# Designing an antibody against a RelE/StbE family toxin

The target is a RelE/StbE family mRNA interferase, the toxin of a type II toxin-antitoxin system from unclassified Candidatus Peregrinibacteria.

Target sequence: MLNIKYHRQFIKQFKKIPDEIQKKLIGLENIFQINPLEPRLRCKKLAGKLKNKYSFRITGEYRLIFEFISDKEALFLNIEHRKDIYKN

Starting antibody Fv: VH: QVQLQQSGPDVVRPGVSVKISCKGSGYAFTYYNVHWVKQSHAKSLEWIGVIVPYDGYTKYNQKFKGKAAITVDKSSSTAYLELARLTSEDSAIYYCASVKNRPYFIYWGQGTSVTVSS VL: DIVLTQSPATLSVTPGDSVSLSCRASQTIKDYLHWYQQKSHESPRLLIKYASTLDSGIPSRFSGSGSGTDFTLSINSVETEDFGMYFCQQTYNLPLTFGAGTKLELK

Backbone model:
Amino acid sequence: MLNIKYHRQFIKQFKKIPDEIQKKLIGLENIFQINPLEPRLRCKKLAGKLKNKYSFRITGEYRLIFEFISDKEALFLNIEHRKDIYKN
Amino acid sequence: QVQLQQSGPDVVRPGVSVKISCKGSGYAFTYYNVHWVKQSHAKSLEWIGVIVPYDGYTKYNQKFKGKAAITVDKSSSTAYLELARLTSEDSAIYYCASVKNRPYFIYWGQGTSVTVSS
Amino acid sequence: DIVLTQSPATLSVTPGDSVSLSCRASQTIKDYLHWYQQKSHESPRLLIKYASTLDSGIPSRFSGSGSGTDFTLSINSVETEDFGMYFCQQTYNLPLTFGAGTKLELK
């Protein structure tokens, strides 16, 4: 099972997102820790300036950005809102 | 103050099913994974599987697929282990164990003895 | 499945003795190994997580070491309350697996 670590930026953002999104992320993290390949997570590898990073969907509007530190360790980097993606 | 309270012992005949309960209290039940562990007469421990109560996601040890079914009732903060078509090999103590986003087990139920007798 | 082999099966000691319990994995599990104590008629209790980190409230006479495939639980100066079963568990791969245990008993 994965060992999950948290970047300082992720911790700050987590406290600021809506409570409903926080609860959803906790549940998805539990699934991710057991099986990061679970289809409901919709994990995908990112491209461009986020090369070598990954995301999984929290809701239709929010996604988690993370990286693998090793084959059994993941670092949660930050939470993105989908509207901010348009500005790249 | 985290507590996992399991249902009492069962003595059953071969071929029937049993359903073991595990009630969590003193914490936010839906955010703690619930694992089930079998301890046989040789005192060996076997992991049966896990449920994520928030989504109902389950993962089983392949050895127990078709034997075990793990479910949860979020409204009562209770997880269940159902064992089907019991044989003498299913006689064991069954534990629930709970933890928040960790792979090791911090909180354990008291265990439920299942005895399958002819 | 990853097999954990614990040795010895039984360890008979006198209070005050220092002892070491072995757990060997059939493949590398890095430091994804945890130790549990189970006293007679009780549920297992977490002692050590990630090979070497003591869980909260565990006496400092317990320590763990190792990585990869070879792991050791050490008890410095065994006390009468330490008698019971000791299990190692790996969480590197599913299914999660346990060793068969080492019984620590009074000589």
């Amino acid at each position: 099972m994965l060992n999950i670590k948290y970047h300082r930026q992720f911790i700050k953002q987590f406290k600021k997102i809506p409570d409903e999104i926080q609860k959803k992320l906790i549940g998805l993290e539990n699934i991710f820790q057991i099986n990061p390949l679970e289809p409901r997570l919709r994990c995908k590898k990112l491209a461009g300036k986020l090369k070598n990073k990954y995301s999984f969907r929290i809701t239709g509007e929010y996604r988690l950005i993370f990286e693998f530190i090793s084959d059994k360790e993941a670092l949660f980097l930050n939470i993105e809102h989908r509207k901010d993606i348009y500005k790249n | 103050q985290v507590q996992l309270q399991q249902s009492g012992p069962d003595v059953v005949r071969p071929g029937v099913s049993v359903k073991i309960s595990c009630k969590g209290s003193g914490y936010a039940f839906t955010y703690y994974n619930v694992h089930w562990v079998k301890q046989s007469h040789a005192k060996s421990l076997e992991w049966i599987g896990v449920i994520v109560p928030y989504d109902g996601y389950t993962k089983y040890n392949q050895k127990f697929k078709g034997k075990a079914a793990i479910t949860v009732d979020k409204s009562s903060s209770t997880a269940y282990l159902e064992l089907a078509r019991l044989t003498s090999e299913d006689s064991a103590i069954y534990y629930c164990a709970s933890v928040k986003n960790r792979p090791y087990f911090i909180y354990w139920g008291q265990g439920t003895s299942v005895t399958v007798s002819s | 499945d990853i097999v954990l082999t614990q040795s010895p099966a039984t360890l008979s000691v006198t209070p005050g003795d220092s002892v070491s319990l072995s757990c060997r994995a059939s493949q590398t599990i890095k430091d994804y190994l945890h130790w549990y104590q189970q006293k007679s008629h009780e549920s297992p209790r977490l002692l050590i997580k990630y090979a070497s980190t003591l869980d909260s409230g565990i006496p400092s006479r317990f320590s763990g070491s190792g990585s990869g495939t070879d792991f050791t639980l050490s008890i410095n100066s065994v006390e009468t309350e330490d008698f019971g079963m000791y299990f190692c568990q790996q969480t590197y791969n599913l299914p999660l697996t346990f060793g068969a245990g080492t019984k620590l008993e009074l000589k």

The site combines a helical face around N30, I31 and I34, met by the heavy chain, with M1, N3 and K72, met mainly by the light chain. Antibody residues carry H: (heavy) or L: (light), target residues have no prefix, and numbering is sequential along each chain. All structures and binding outcomes come from computation, not laboratory measurement. The parent sequence is the best design so far.

## Candidate 1

Problem: Is predicted binding preserved with Y to L at position H:57 and L to E at position L:94?

Solution: No, it is reduced. The smaller H:L57 keeps I31 and I34 but no longer reaches E38 or R40. L:E94 adds a hydrogen bond to the M1 backbone, while light-chain bonds to D71 and K72 disappear.

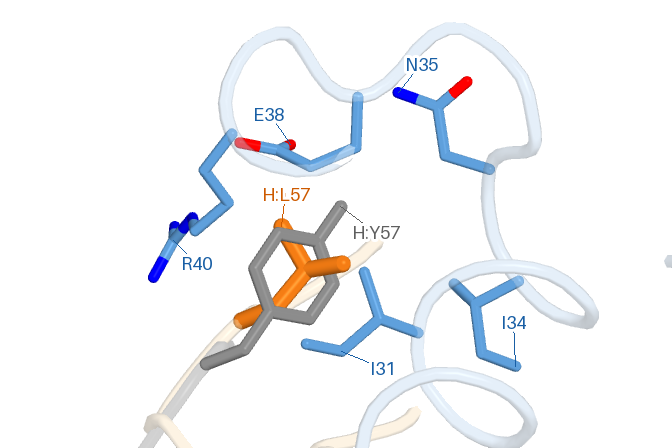
Y to L at position H:57 near I31, I34, E38 and R40, with the old side chain gray, the new orange and target residues blue. Here and below, any dashes link polar atoms that lie close in one sampled model; only those that persist from model to model count as bonds in the text.

## Candidate 2

Problem: True or false: Y to W at position H:54 with Y to K at position H:57 lowers predicted binding.

Solution: True, greatly. The tyrosines lie against a surface including K23, K24 and R40, and the candidate cannot be placed reliably. Tryptophan's bulk or lysine's positive charge may suit it poorly.

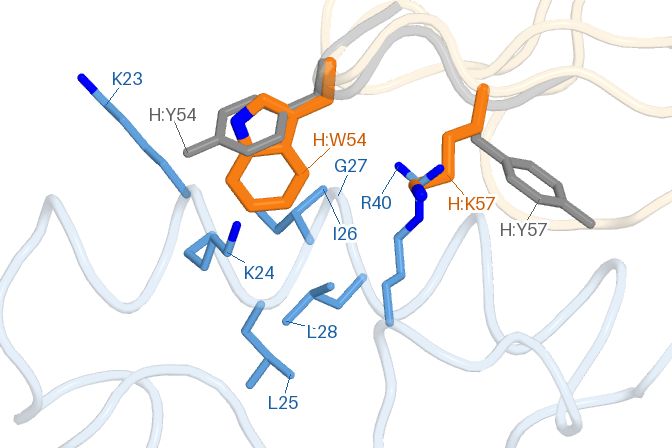
H:W54 and H:K57 overlaid on the parent pose near K23, K24 and R40.

## Candidate 3

Problem: Do V to I at position H:50 and D to I at position H:55 weaken or strengthen the modelled association?

Solution: They weaken it sharply. H:V50 originally rests on I34, while H:D55 grazes I31 and R40. Crowding is possible, but no dependable pose emerges to show it.

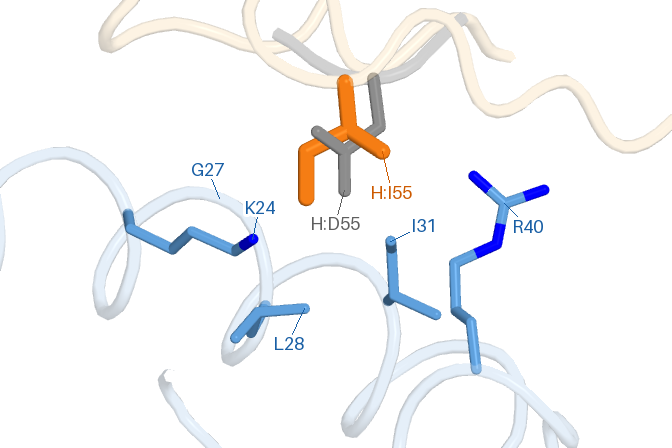
D to I at position H:55 near I31 and R40.

## Candidate 4

Problem: Does predicted binding hold with Y to S at position L:92 and L to I at position L:94?

Solution: No, it falls. L:I94 still contacts M1. Serine keeps the backbone hydrogen bonds but loses tyrosine's bond to D71 and its packing against K72, the likelier cost.

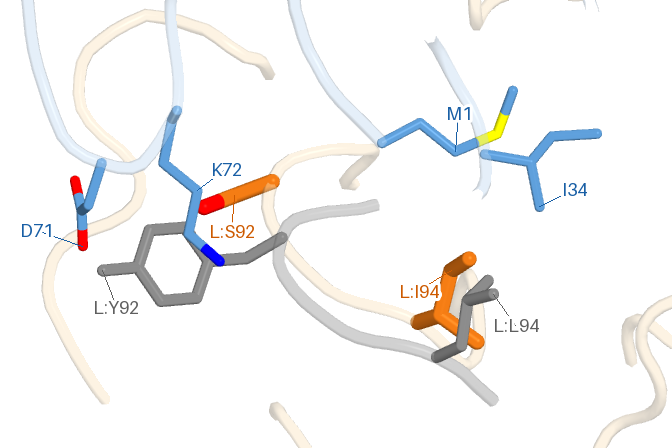
Replacements L:S92 and L:I94 near M1, D71 and K72.

## Candidate 5

Problem: True or false: with D to N at position H:55 and F to E at position H:105, the antibody is expected to bind less well.

Solution: False; predicted binding improves, and this becomes the parent sequence. Neither position makes much target contact before or after, suggesting an indirect effect. H:N33 gains a hydrogen bond to N30, and H:N101 now bonds Q33 through its side chain instead of its backbone.

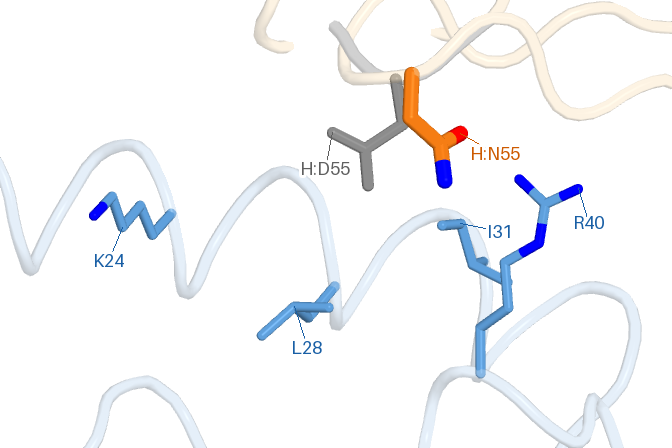
D to N at position H:55 near I31 and R40.

## Candidate 6

Problem: Do Y to H at position H:54 and N to D at position L:93 weaken or strengthen predicted binding?

Solution: Neither, so the parent sequence stays. Histidine keeps K24 and G27, trading L28 for K23. Aspartate turns a hydrogen bond with K72 into a salt bridge, without net benefit in this pairing.

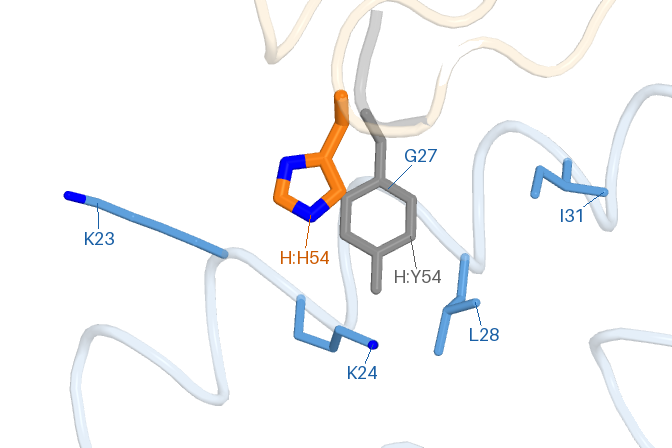
Y to H at position H:54 near K23, K24 and G27.

## Candidate 7

Problem: Is computed binding preserved with Y to D at position H:32 and Y to F at position L:50?

Solution: No, it declines. Either H:32 residue only brushes N30, and L:50 loses a marginal contact with N3. These small differences do not explain the decline.

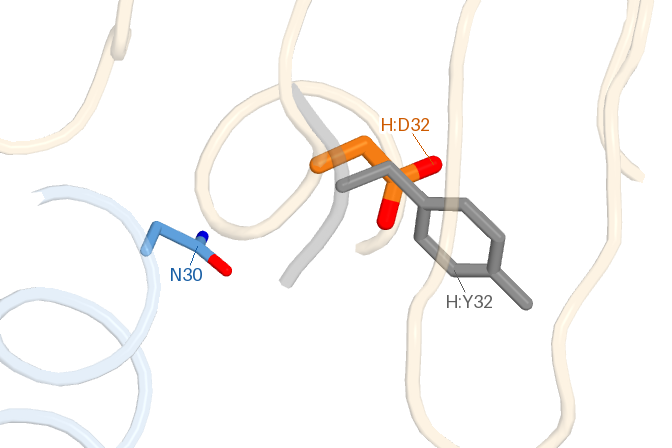
Y to D at position H:32 near N30.

## Candidate 8

Problem: True or false: N to K at position H:33 with Y to H at position H:57 lowers predicted binding.

Solution: False; it rises, and both replacements carry forward. In a shifted pose, lysine keeps the N30 contacts, hydrogen-bonds to Q33 and reaches M1. Its length may compensate for H:H57 largely giving up I31, I34 and E38, though neither replacement is tested alone.

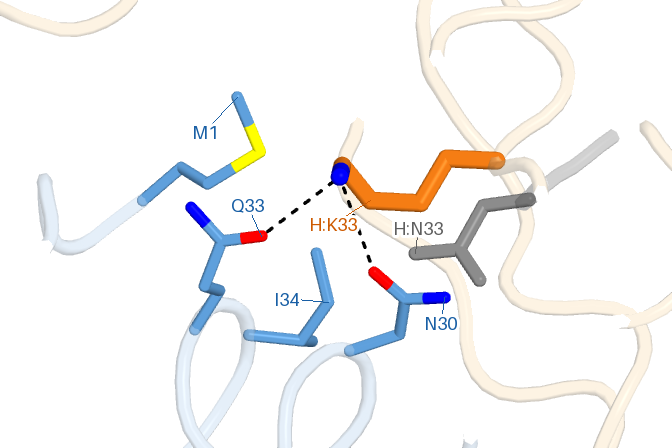
N to K at position H:33 near M1, N30 and Q33.

## Candidate 9

Problem: Do Y to L at position H:31 and Y to N at position L:32 weaken or strengthen the predicted association?

Solution: They weaken it greatly. H:L31 retains the contacts with K23, I26 and N30. The short L:N32 loses tyrosine's packing across N3, K5 and E73 and its hydrogen bond to E73, probably the greater harm.

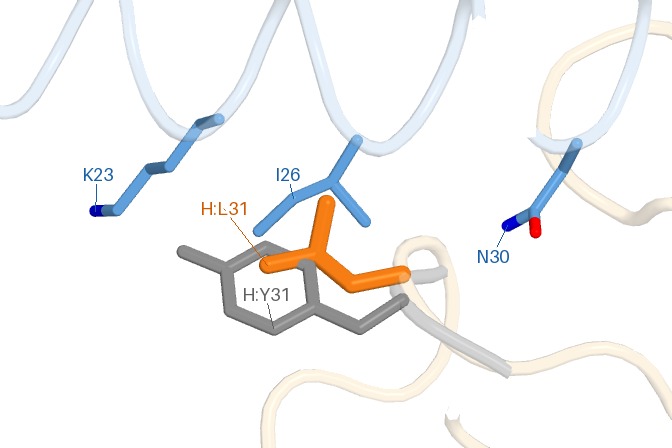
Y to L at position H:31 near K23, I26 and N30.

## Candidate 10

Problem: Is modelled binding preserved with K to T at position H:59 and N to D at position H:101?

Solution: No, it drops steeply. Threonine scarcely reaches I34, where lysine packs. H:D101 contacts Y6 but loses the hydrogen bonds to E29, N30 and Q33, perhaps because aspartate lacks an amide donor and repels E29.

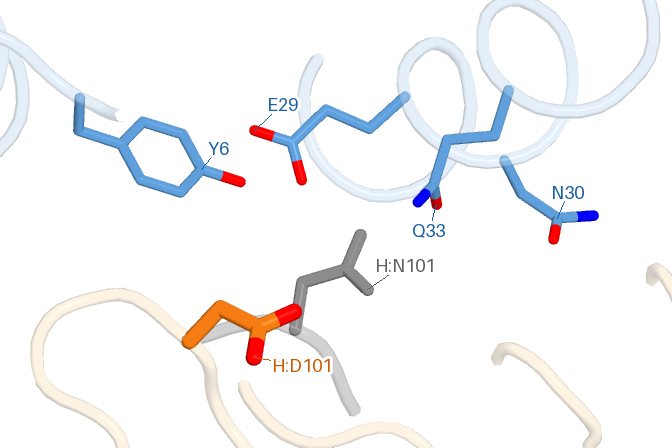
N to D at position H:101 near Y6, E29, N30 and Q33.

## Candidate 11

Problem: True or false: with K to I at position H:59 and Y to R at position L:92, predicted binding falls short of the parent sequence.

Solution: True, by far. The original side chains lie against I34 and K72, respectively, and the new pose is uncertain. Arginine may be unwelcome beside the positive K72.

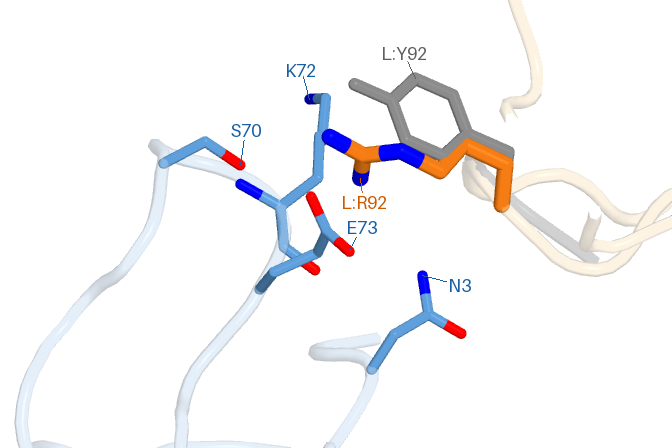
Y to R at position L:92, overlaid on the parent pose near N3 and K72.

## Candidate 12

Problem: Do Y to G at position H:54 and N to D at position L:93 weaken or strengthen the computed association?

Solution: They strengthen it, giving a new parent sequence. Glycine gives up G27 and I31, but H:V52 picks up I31, and L:D93 converts the K72 hydrogen bond into a salt bridge. Candidate 6 has that bridge without improving, so removing the ring or the different parent may matter.

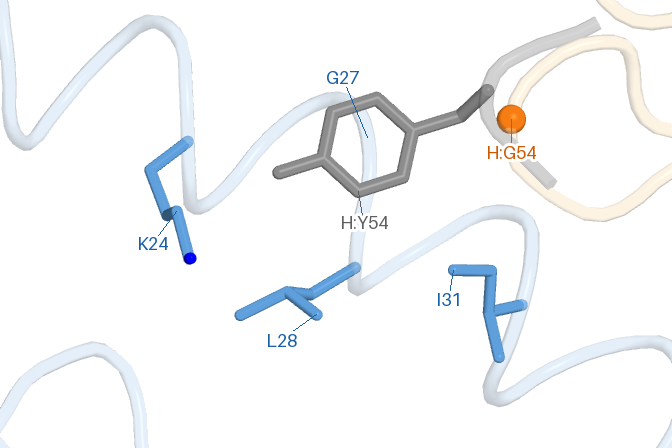
Y to G at position H:54 near G27 and I31.

## Candidate 13

Problem: Is predicted binding preserved with V to P at position H:52 and G to S at position H:54?

Solution: No, it is much reduced. Serine adds a hydrogen bond to N30, but proline loses valine's contacts with I31 and I34. The pose shifts, and H:Y31 and H:K33 also lose contacts, possibly because proline distorts the loop.

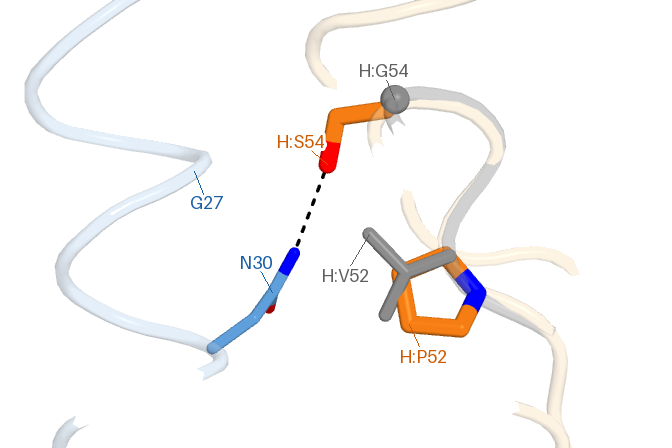
Replacements H:P52 and H:S54 near G27 and N30, with the parent overlaid on the new pose.

## Candidate 14

Problem: True or false: Y to Q at position L:32 with D to Y at position L:93 lowers expected binding.

Solution: True, severely, and no reliable pose remains. The replacements remove the ring spanning N3, K5 and E73 and the charge paired with K72; either loss could contribute.

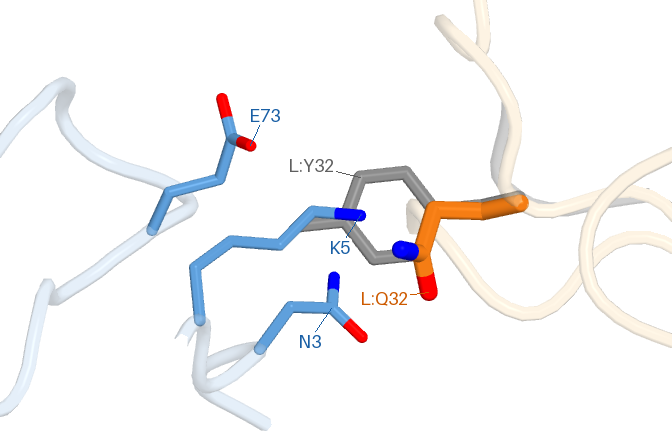
Y to Q at position L:32, overlaid on the parent pose near N3, K5 and E73.

## Candidate 15

Problem: Do Y to Q at position L:32 and D to N at position L:93 weaken or strengthen predicted binding?

Solution: They weaken it greatly. Glutamine bonds to N3 but abandons K5 and E73, while L:T91 and L:Y92 lose their backbone bonds to N3. L:N93 falls back to a hydrogen bond with K72, as in earlier parents, making tyrosine's removal the likelier cause.

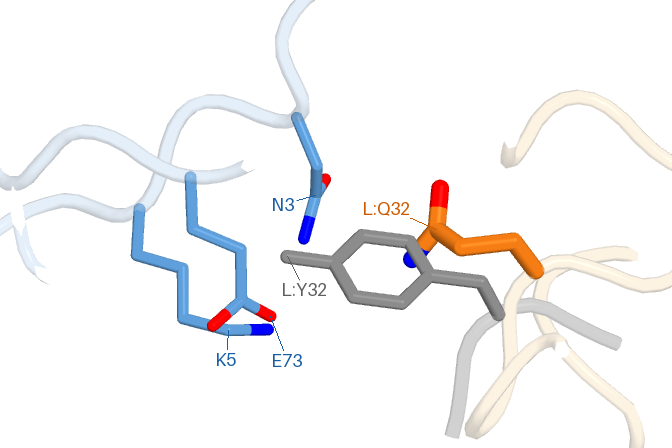
Y to Q at position L:32 near N3, K5 and E73.

## What the predictions favor

Candidate 12 is the best overall, with predicted binding far above the start. It combines H:K33, H:G54, H:N55, H:H57, H:E105 and L:D93.

Final sequence: VH: QVQLQQSGPDVVRPGVSVKISCKGSGYAFTYYKVHWVKQSHAKSLEWIGVIVPGNGHTKYNQKFKGKAAITVDKSSSTAYLELARLTSEDSAIYYCASVKNRPYEIYWGQGTSVTVSS VL: DIVLTQSPATLSVTPGDSVSLSCRASQTIKDYLHWYQQKSHESPRLLIKYASTLDSGIPSRFSGSGSGTDFTLSINSVETEDFGMYFCQQTYDLPLTFGAGTKLELK

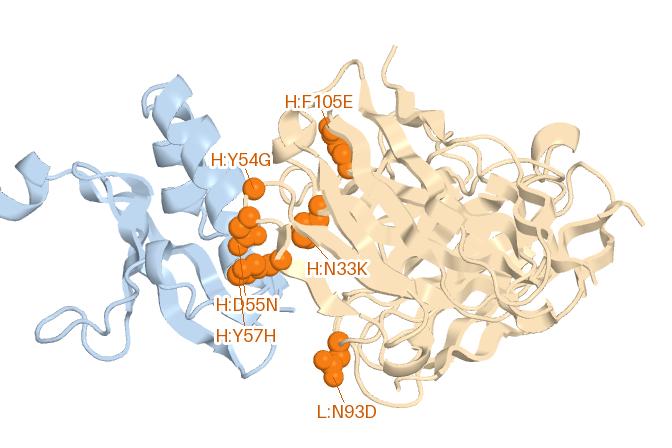
The final complex, with the target pale blue, the antibody pale orange and changed side chains as orange spheres.

On the helical face, the predictions favor nonpolar packing, from H:Y31 against K23 and I26, H:V52 against I31 and I34, and the long H:K59 against I34. They also favor hydrogen-bond donors, H:K33 and H:N101, facing E29, N30 and Q33. Position H:54 needs no ring. On the light chain, they favor tyrosine at L:32 across N3, K5 and E73, with L:Y92 and an acidic L:D93 beside K72.

Because the replacements come in pairs, individual preferences remain inferences. The predictions argue against shrinking L:32 or H:59, serine or arginine at L:92, proline at H:52, and a negative charge at H:101.